Student: The target is the flagellar assembly factor FliW.

Target sequence: MVIQTKYHGEMNLDEKEVLHFPSGIPGFLEEKKFVLVPLDHNSPFVILQSIRSADLGFVVVNPFDFTQEYEFKLSDGEKERLQIEDNFSISVYTILTLKEPFEESTVNLQGPIIINENKKLAKQIILSDSTYTTKHKLFIEKTAK

Starting minibinder sequence: MMRVRPPPMSKEEARREFRRILRIVARLLGLDAEYYVRRFEETGDPEEIIEEFIDRFDEVGDERLNDLEKATVDAKIKMLFRLKGIIERN

The two are predicted to dock like this:
Amino acid sequence: MVIQTKYHGEMNLDEKEVLHFPSGIPGFLEEKKFVLVPLDHNSPFVILQSIRSADLGFVVVNPFDFTQEYEFKLSDGEKERLQIEDNFSISVYTILTLKEPFEESTVNLQGPIIINENKKLAKQIILSDSTYTTKHKLFIEKTAK
Amino acid sequence: MMRVRPPPMSKEEARREFRRILRIVARLLGLDAEYYVRRFEETGDPEEIIEEFIDRFDEVGDERLNDLEKATVDAKIKMLFRLKGIIERN
């Protein structure tokens, strides 16, 4: 299928790669279908691109690559809604908020996006009882020139 | 209730991934990737290699790398530390 994207222009993608967000995403409840598009081959940055809305793409990262000891509990209700059977079939992403300067960019560790890779079902959950912040600073800023 | 954390990885898988990431970081930092891969294979000592990459990144990162490349190196170095923990387990 051919879609328009925020960062990669027009793209041809396999329909099997479409992720279904039955509840949308907080703030975007009518956006039910997304695709993950890596920024480039070796980049840790991935775009969660709306299928419907070309101008809607979240920059996401795998929090386990940046944040040592990040972990959380997934309730039985959320596990059931996502049809998750085991830990090996899921992927986790967090939304990066880009800042100027780029080194001030933050990730929402309180709101991970959980993906059932087998079912292509996904949801952003809210870890309201955790100590995680929505604005975790991801990079150490280098100020020396 | 299910606890979500990084999937388990064998020592062999961690060594293979360590070599892959080593090459990426070395190339971004302007170092001889094949030298560091061979050194890792011969010595099996990930800590010293990571420390040399950190020192090099501090030395030339701003001069050599744009913002995206610096973020990539930072992420990959953090991944190398995690892989080191798996390789040295026990």

Tutor: Every structure here, and every verdict on whether a change strengthens, weakens or maintains binding, comes from computation rather than measurement.

Student: The first step is P6N, in a binder loop where the proline rests against the target's F64. What happens?

Tutor: Affinity is expected to stay about the same. Asparagine still touches F64, which may be enough, although the binder's R3 loses a backbone hydrogen bond to the target's N87. The starting design remains the baseline, the best design so far, on which the next change is made.

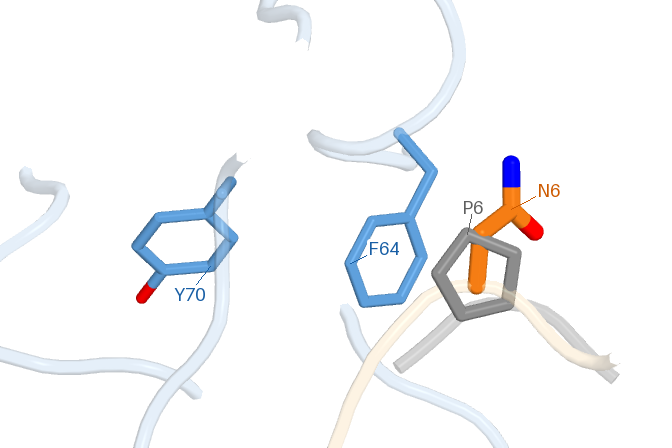
P6N near the target's F64 and Y70, with the old side chain in gray, the new one in orange and target residues in blue. The close-ups each come from a single predicted structure, whose polar contacts are dashed; some don't hold up in repeat predictions, and the text doesn't count them.

Student: The binder's V4 sits in a strand, pairs its backbone with the target's F72, and touches F72, L74 and I90. What about V4T?

Tutor: That is expected to reduce affinity sharply, and no reliable bound arrangement emerges. Threonine has nearly the shape of valine but trades a methyl for a hydroxyl, which is probably costly to bury among nonpolar side chains.

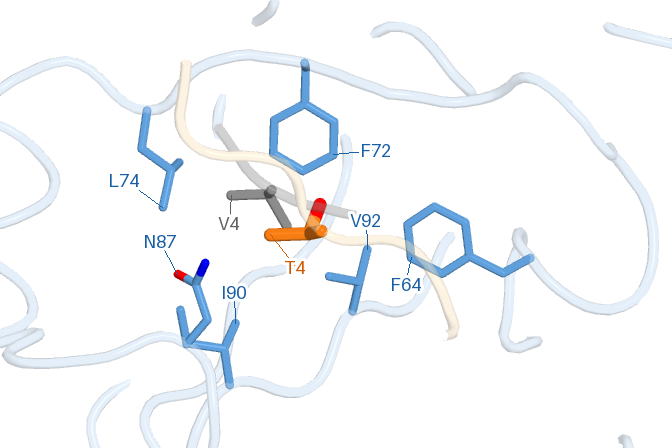
V4T among the target's F64, F72, L74 and I90.

Student: Next, P6F comes with A75N. The proline touches the target's F64, while A75, in the binder's fourth helix, meets the target's P44 and F66.

Tutor: The pair is expected to reduce affinity. The binder cannot be placed with confidence, so its new contacts are unknown. A bulky ring in the loop or a polar amide against a nonpolar patch could each be responsible.

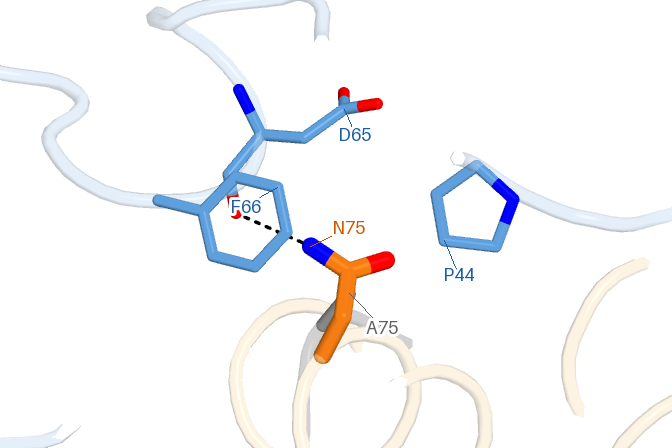
A75N beside the target's P44, D65 and F66.

Student: On the same helix, T72 lies against the target's P44. How does T72E fare?

Tutor: Predicted affinity hardly moves, so the change is not kept. The glutamate forms a hydrogen bond with the target's S43 and touches F45, but it also approaches the negatively charged D40. Gain and repulsion may cancel.

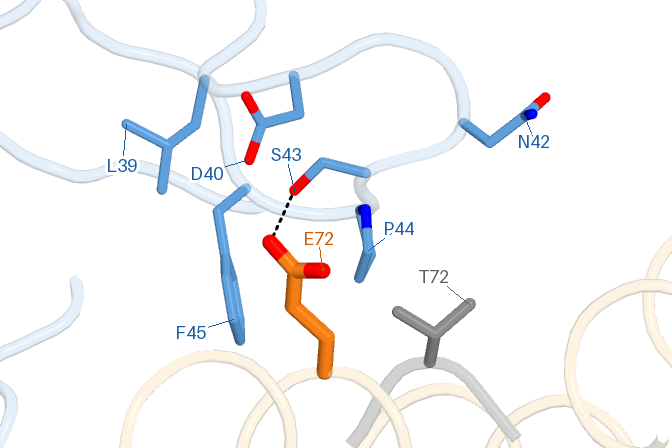
T72E with the target's D40, S43, P44 and F45.

Student: Farther along that helix, R82 forms a salt bridge with the target's D65. What does R82I do?

Tutor: It is expected to reduce affinity greatly, and the modelled complex becomes uncertain. An isoleucine side chain offers neither charge nor hydrogen bonds, so it probably leaves polar groups on the target without a partner.

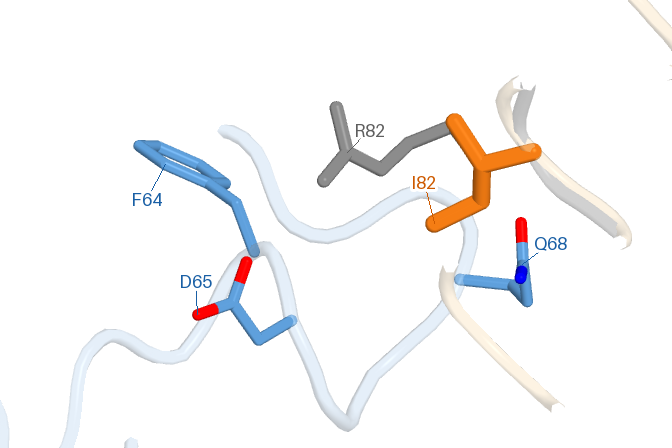
R82I near the target's F64, D65 and Q68, with the variant laid onto the earlier design's pose.

Student: Now take R5K with R82N. Both arginines make salt bridges, R5 from a binder loop to the target's E71, and R82 to its D65.

Tutor: Together they are expected to enhance affinity greatly, and both enter the baseline. The binder's K5 only grazes the target, but N82 makes hydrogen bonds to the backbone of the target's F64 and D65 and nestles against F66 and T67. A short amide seems well suited to that exposed backbone, though neither change is tested alone.

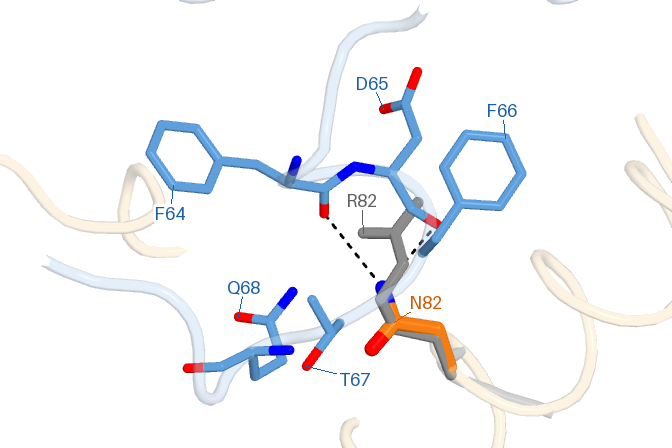
R82N with the target's F64, D65, F66 and T67, with the old binder laid onto the new pose.

Student: What about M1W with A75L? The binder's M1 touches the target's K73 and makes a backbone hydrogen bond to D76, while A75 now rests on the target's F45 and F66.

Tutor: Affinity is expected to hold steady, and the baseline stands. Tryptophan repeats the methionine's contacts, and leucine additionally reaches the target's P44 and L138. There appears to be room for larger nonpolar side chains, but extra contact brings no clear benefit.

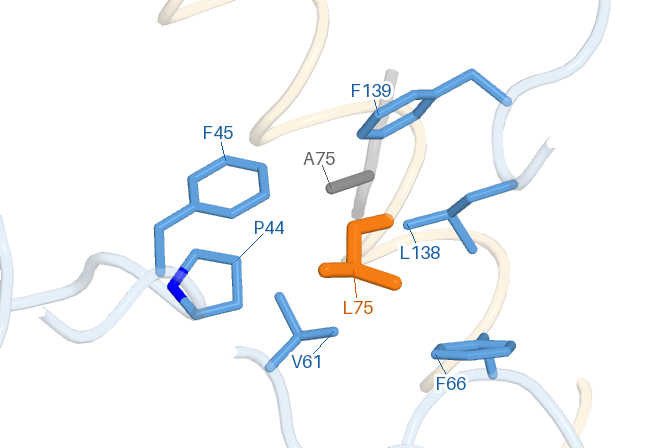
A75L among the target's P44, F45, F66 and L138.

Student: L68Y and I86L both lie in the binder's fourth helix. L68 contacts the target's L39 and F45, and I86 contacts its Q68.

Tutor: A large reduction in affinity is expected. Tyrosine keeps the same partners, but L86 has no lasting contact, and the binder's V4 and P6 lose touch with the target's F64 and Q68, respectively. The altered shapes may disturb how the binder sits, with either change possibly to blame.

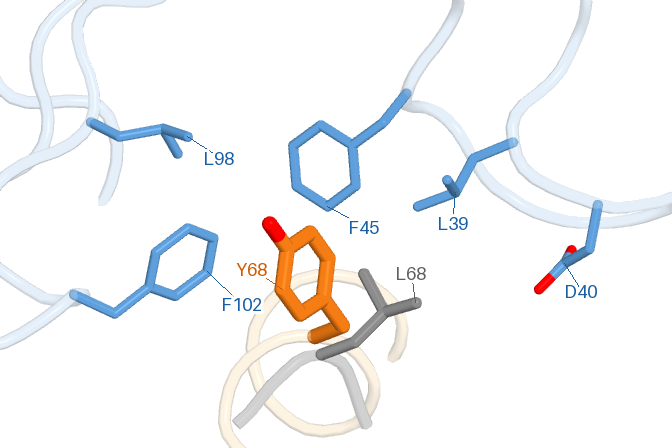
L68Y near the target's L39, F45 and F102.

Student: And M79R with N82T? The binder's M79 lies against the target's D65 and F66, while N82 bonds to the backbone of the target's F64 and D65.

Tutor: These are expected to reduce affinity substantially. The arginine only brushes the target, forming no salt bridge with D65. The threonine touches the target's Q68 but lacks the backbone hydrogen bonds. Losing those bonds and losing the methionine's packing could both matter.

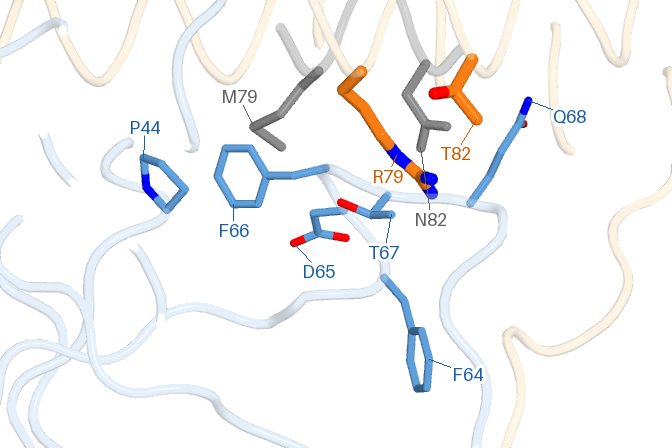
N82T and M79R with the target's F64, D65, F66 and Q68.

Student: The next step pairs M2V with P6W. The binder's M2 pairs its backbone with the target's L74 and touches L74, K79, I84, N87 and I90. P6 meets the target's F64 and Q68.

Tutor: Expected affinity drops steeply, with no dependable placement of the binder. Valine may be too short to fill the methionine's pocket, or tryptophan too large for the loop site.

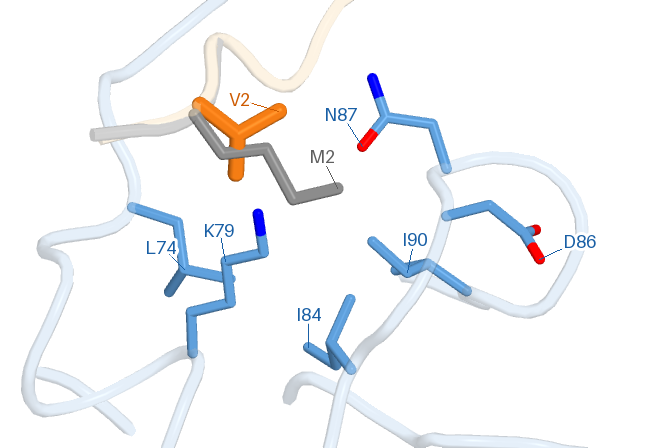
M2V among the target's L74, K79, I84, N87 and I90.

Student: What if V4T comes with F57L? V4 now touches the target's F64, F72 and I90, while F57, in the binder's third helix, has no consistent target contact.

Tutor: The combination is expected to reduce affinity markedly. Threonine keeps the backbone pairing and contact with F72 but loses F64 and I90. Since V4T alone was also unfavorable, the likely lesson is that strand pairing needs nonpolar packing alongside it.

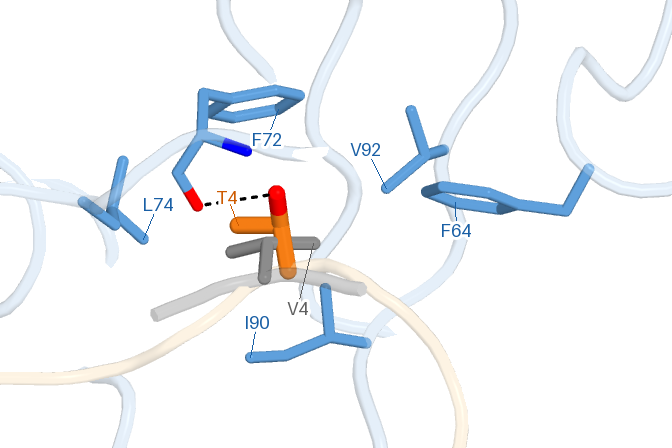
V4T with the target's F64, F72, L74 and I90.

Student: T72E comes up again on the present baseline, where the binder's T72 only skims the target's S43, P44 and F45.

Tutor: This time it is expected to enhance affinity, and it is carried forward. Glutamate bonds to the target's S43 and leans on F45, while the binder's K70 and A71 gain contact with the target's F102 and F139, respectively. Perhaps there is more to gain when the threonine is so loosely engaged. The same change was neutral earlier, so its value seems to depend on the rest of the design.

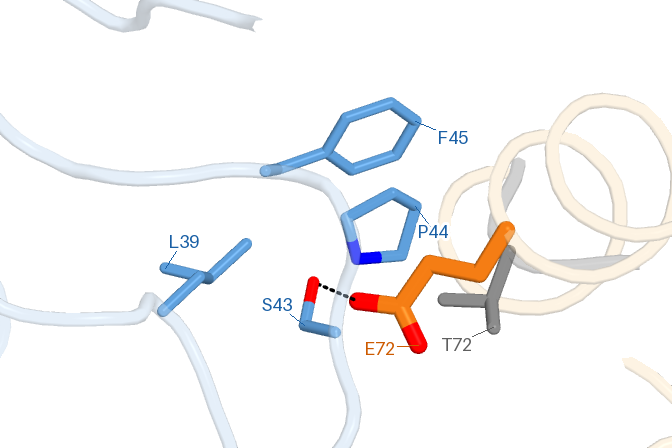
T72E beside the target's L39, S43, P44 and F45.

Student: How about P6G with A75S? The binder's P6 rests on the target's F64 and Q68, and A75 on its F45 and F66.

Tutor: They are expected to reduce affinity a great deal. Glycine scarcely reaches the target, and the binder's V4 and P7 also lose the target's F64, suggesting a loosened loop. Serine keeps both aromatic neighbors but puts a hydroxyl against them, which may add to the cost.

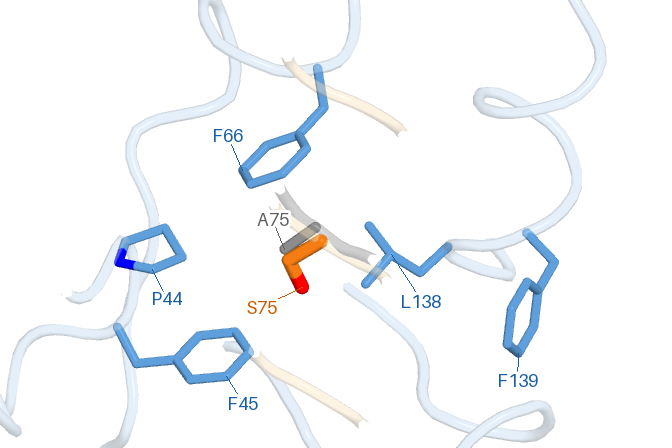
A75S near the target's P44, F45 and F66.

Student: Then there is P6V with M79Y. P6 has those same partners, and the binder's M79 touches the target's P44, D65 and F66.

Tutor: The prediction is a large reduction in affinity, without a trustworthy bound structure. Valine lacks the ring that restrains proline's backbone, and tyrosine may not fit where flexible methionine does. Their effects cannot be separated here.

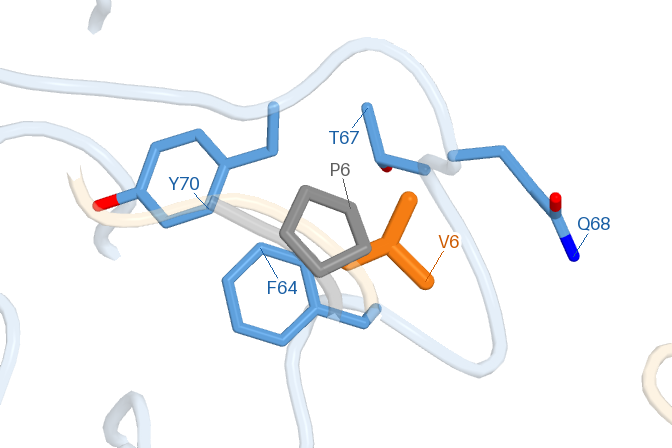
P6V near the target's F64, T67, Q68 and Y70.

Student: What does M79Q do on its own, at that site against the target's P44, D65 and F66?

Tutor: It is expected to reduce affinity strongly. Glutamine retains D65 and F66 but loses P44, and the binder's N82 loses a hydrogen bond to the target's Q68. As glutamine is close to methionine in length, the nonpolar character of methionine probably matters.

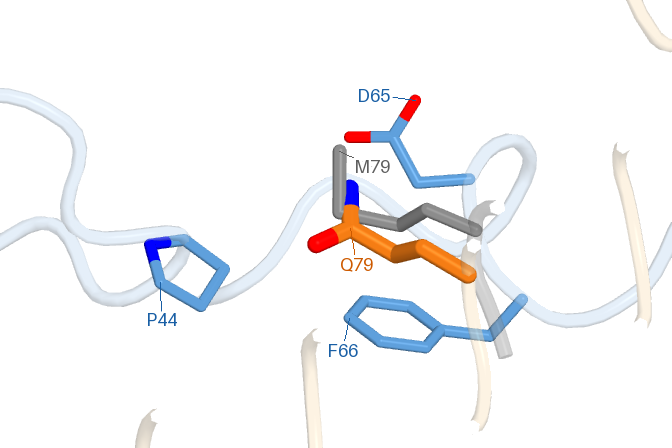
M79Q with the target's P44, D65 and F66.

Student: Now M2V is combined with N82T. The binder's M2 sits among the target's L74, K79, I84 and N87, while N82 makes hydrogen bonds to the target's F64, D65 and Q68.

Tutor: Affinity is expected to fall a long way, and the binder's position is left unresolved. Both changes put shorter, branched side chains at well-connected sites, plausibly sacrificing packing and hydrogen bonds. Neither appears alone, so their shares are unknown.

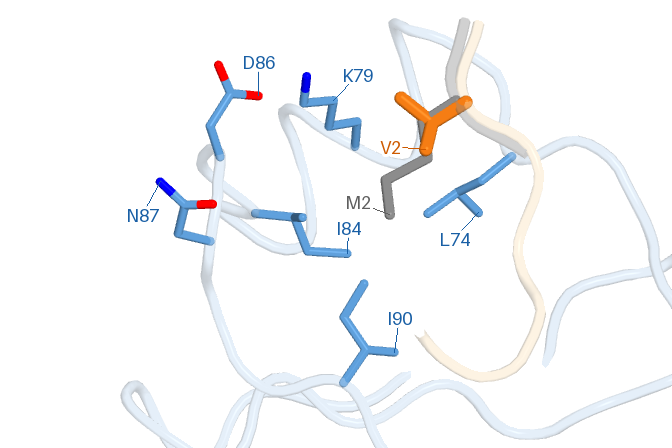
M2V beside the target's L74, K79, I84 and N87.

Student: What about V4I with F81E? V4 touches the target's F64, F72 and I90, while F81, in the binder's fourth helix, makes no lasting contact.

Tutor: This step is expected to enhance affinity, and both changes join the baseline. Isoleucine preserves the backbone pairing and touches the target's F64, F72 and L74, though no longer I90. Its extra carbon may fill the hydrophobic site better. The binder's E81 still has no stable partner on the target, but an indirect contribution cannot be excluded.

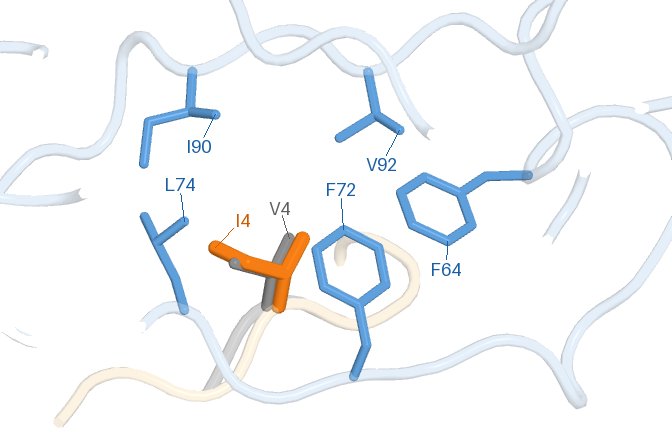
V4I among the target's F64, F72, L74 and I90.

Student: The binder's D74, in the fourth helix, touches the target's F102 and sits near the like-charged E103. What comes of D74R?

Tutor: Expected affinity is essentially unchanged, so aspartate stays. Arginine keeps the F102 contact and forms a salt bridge with E103. That looks favorable, and the contacts do not explain the lack of benefit.

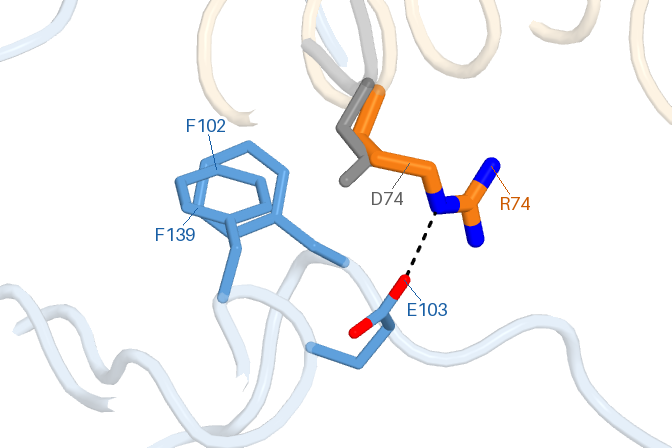
D74R with the target's F102, E103 and F139.

Student: Which design is best overall?

Tutor: The one carrying V4I, R5K, T72E, F81E and R82N. Together these changes are expected to enhance affinity greatly over the start, and the interface is modelled with confidence.

Final sequence: MMRIKPPPMSKEEARREFRRILRIVARLLGLDAEYYVRRFEETGDPEEIIEEFIDRFDEVGDERLNDLEKAEVDAKIKMLENLKGIIERN

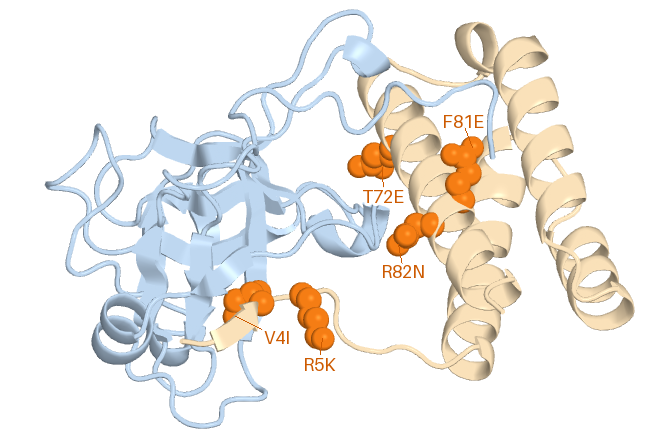
The final complex, with the target in pale blue, the binder in pale orange and side chains that differ from the start as orange spheres.

Student: So what does this target want from a binder?

Tutor: The predictions favor two gripping regions. One is a short binder strand paired with the backbone of the target's F72 and L74, with a long nonpolar methionine at position 2 and isoleucine or valine at position 4. In the following loop, proline at position 6 rests on the target's F64, and asparagine was tolerated there in the starting design.

The other is the binder's fourth helix, which lays nonpolar L68, A71, A75 and M79 across the target's L39, P44, F45, F66 and F102. Hydrogen bonds flank that patch, from the binder's E72 to the target's S43, and from the binder's N82 to the target's backbone at F64 and D65.

The predictions argue against polar replacements at binder positions 4 and 79, and against isoleucine at 82. Less certainly, because the changes came in pairs, they disfavor valine at 2, glycine, valine or aromatics at 6, tyrosine at 68 or 79, polar residues at 75, threonine at 82 and leucine at 86. Overall, they favor snug nonpolar packing and well-placed hydrogen bonds over additional salt bridges.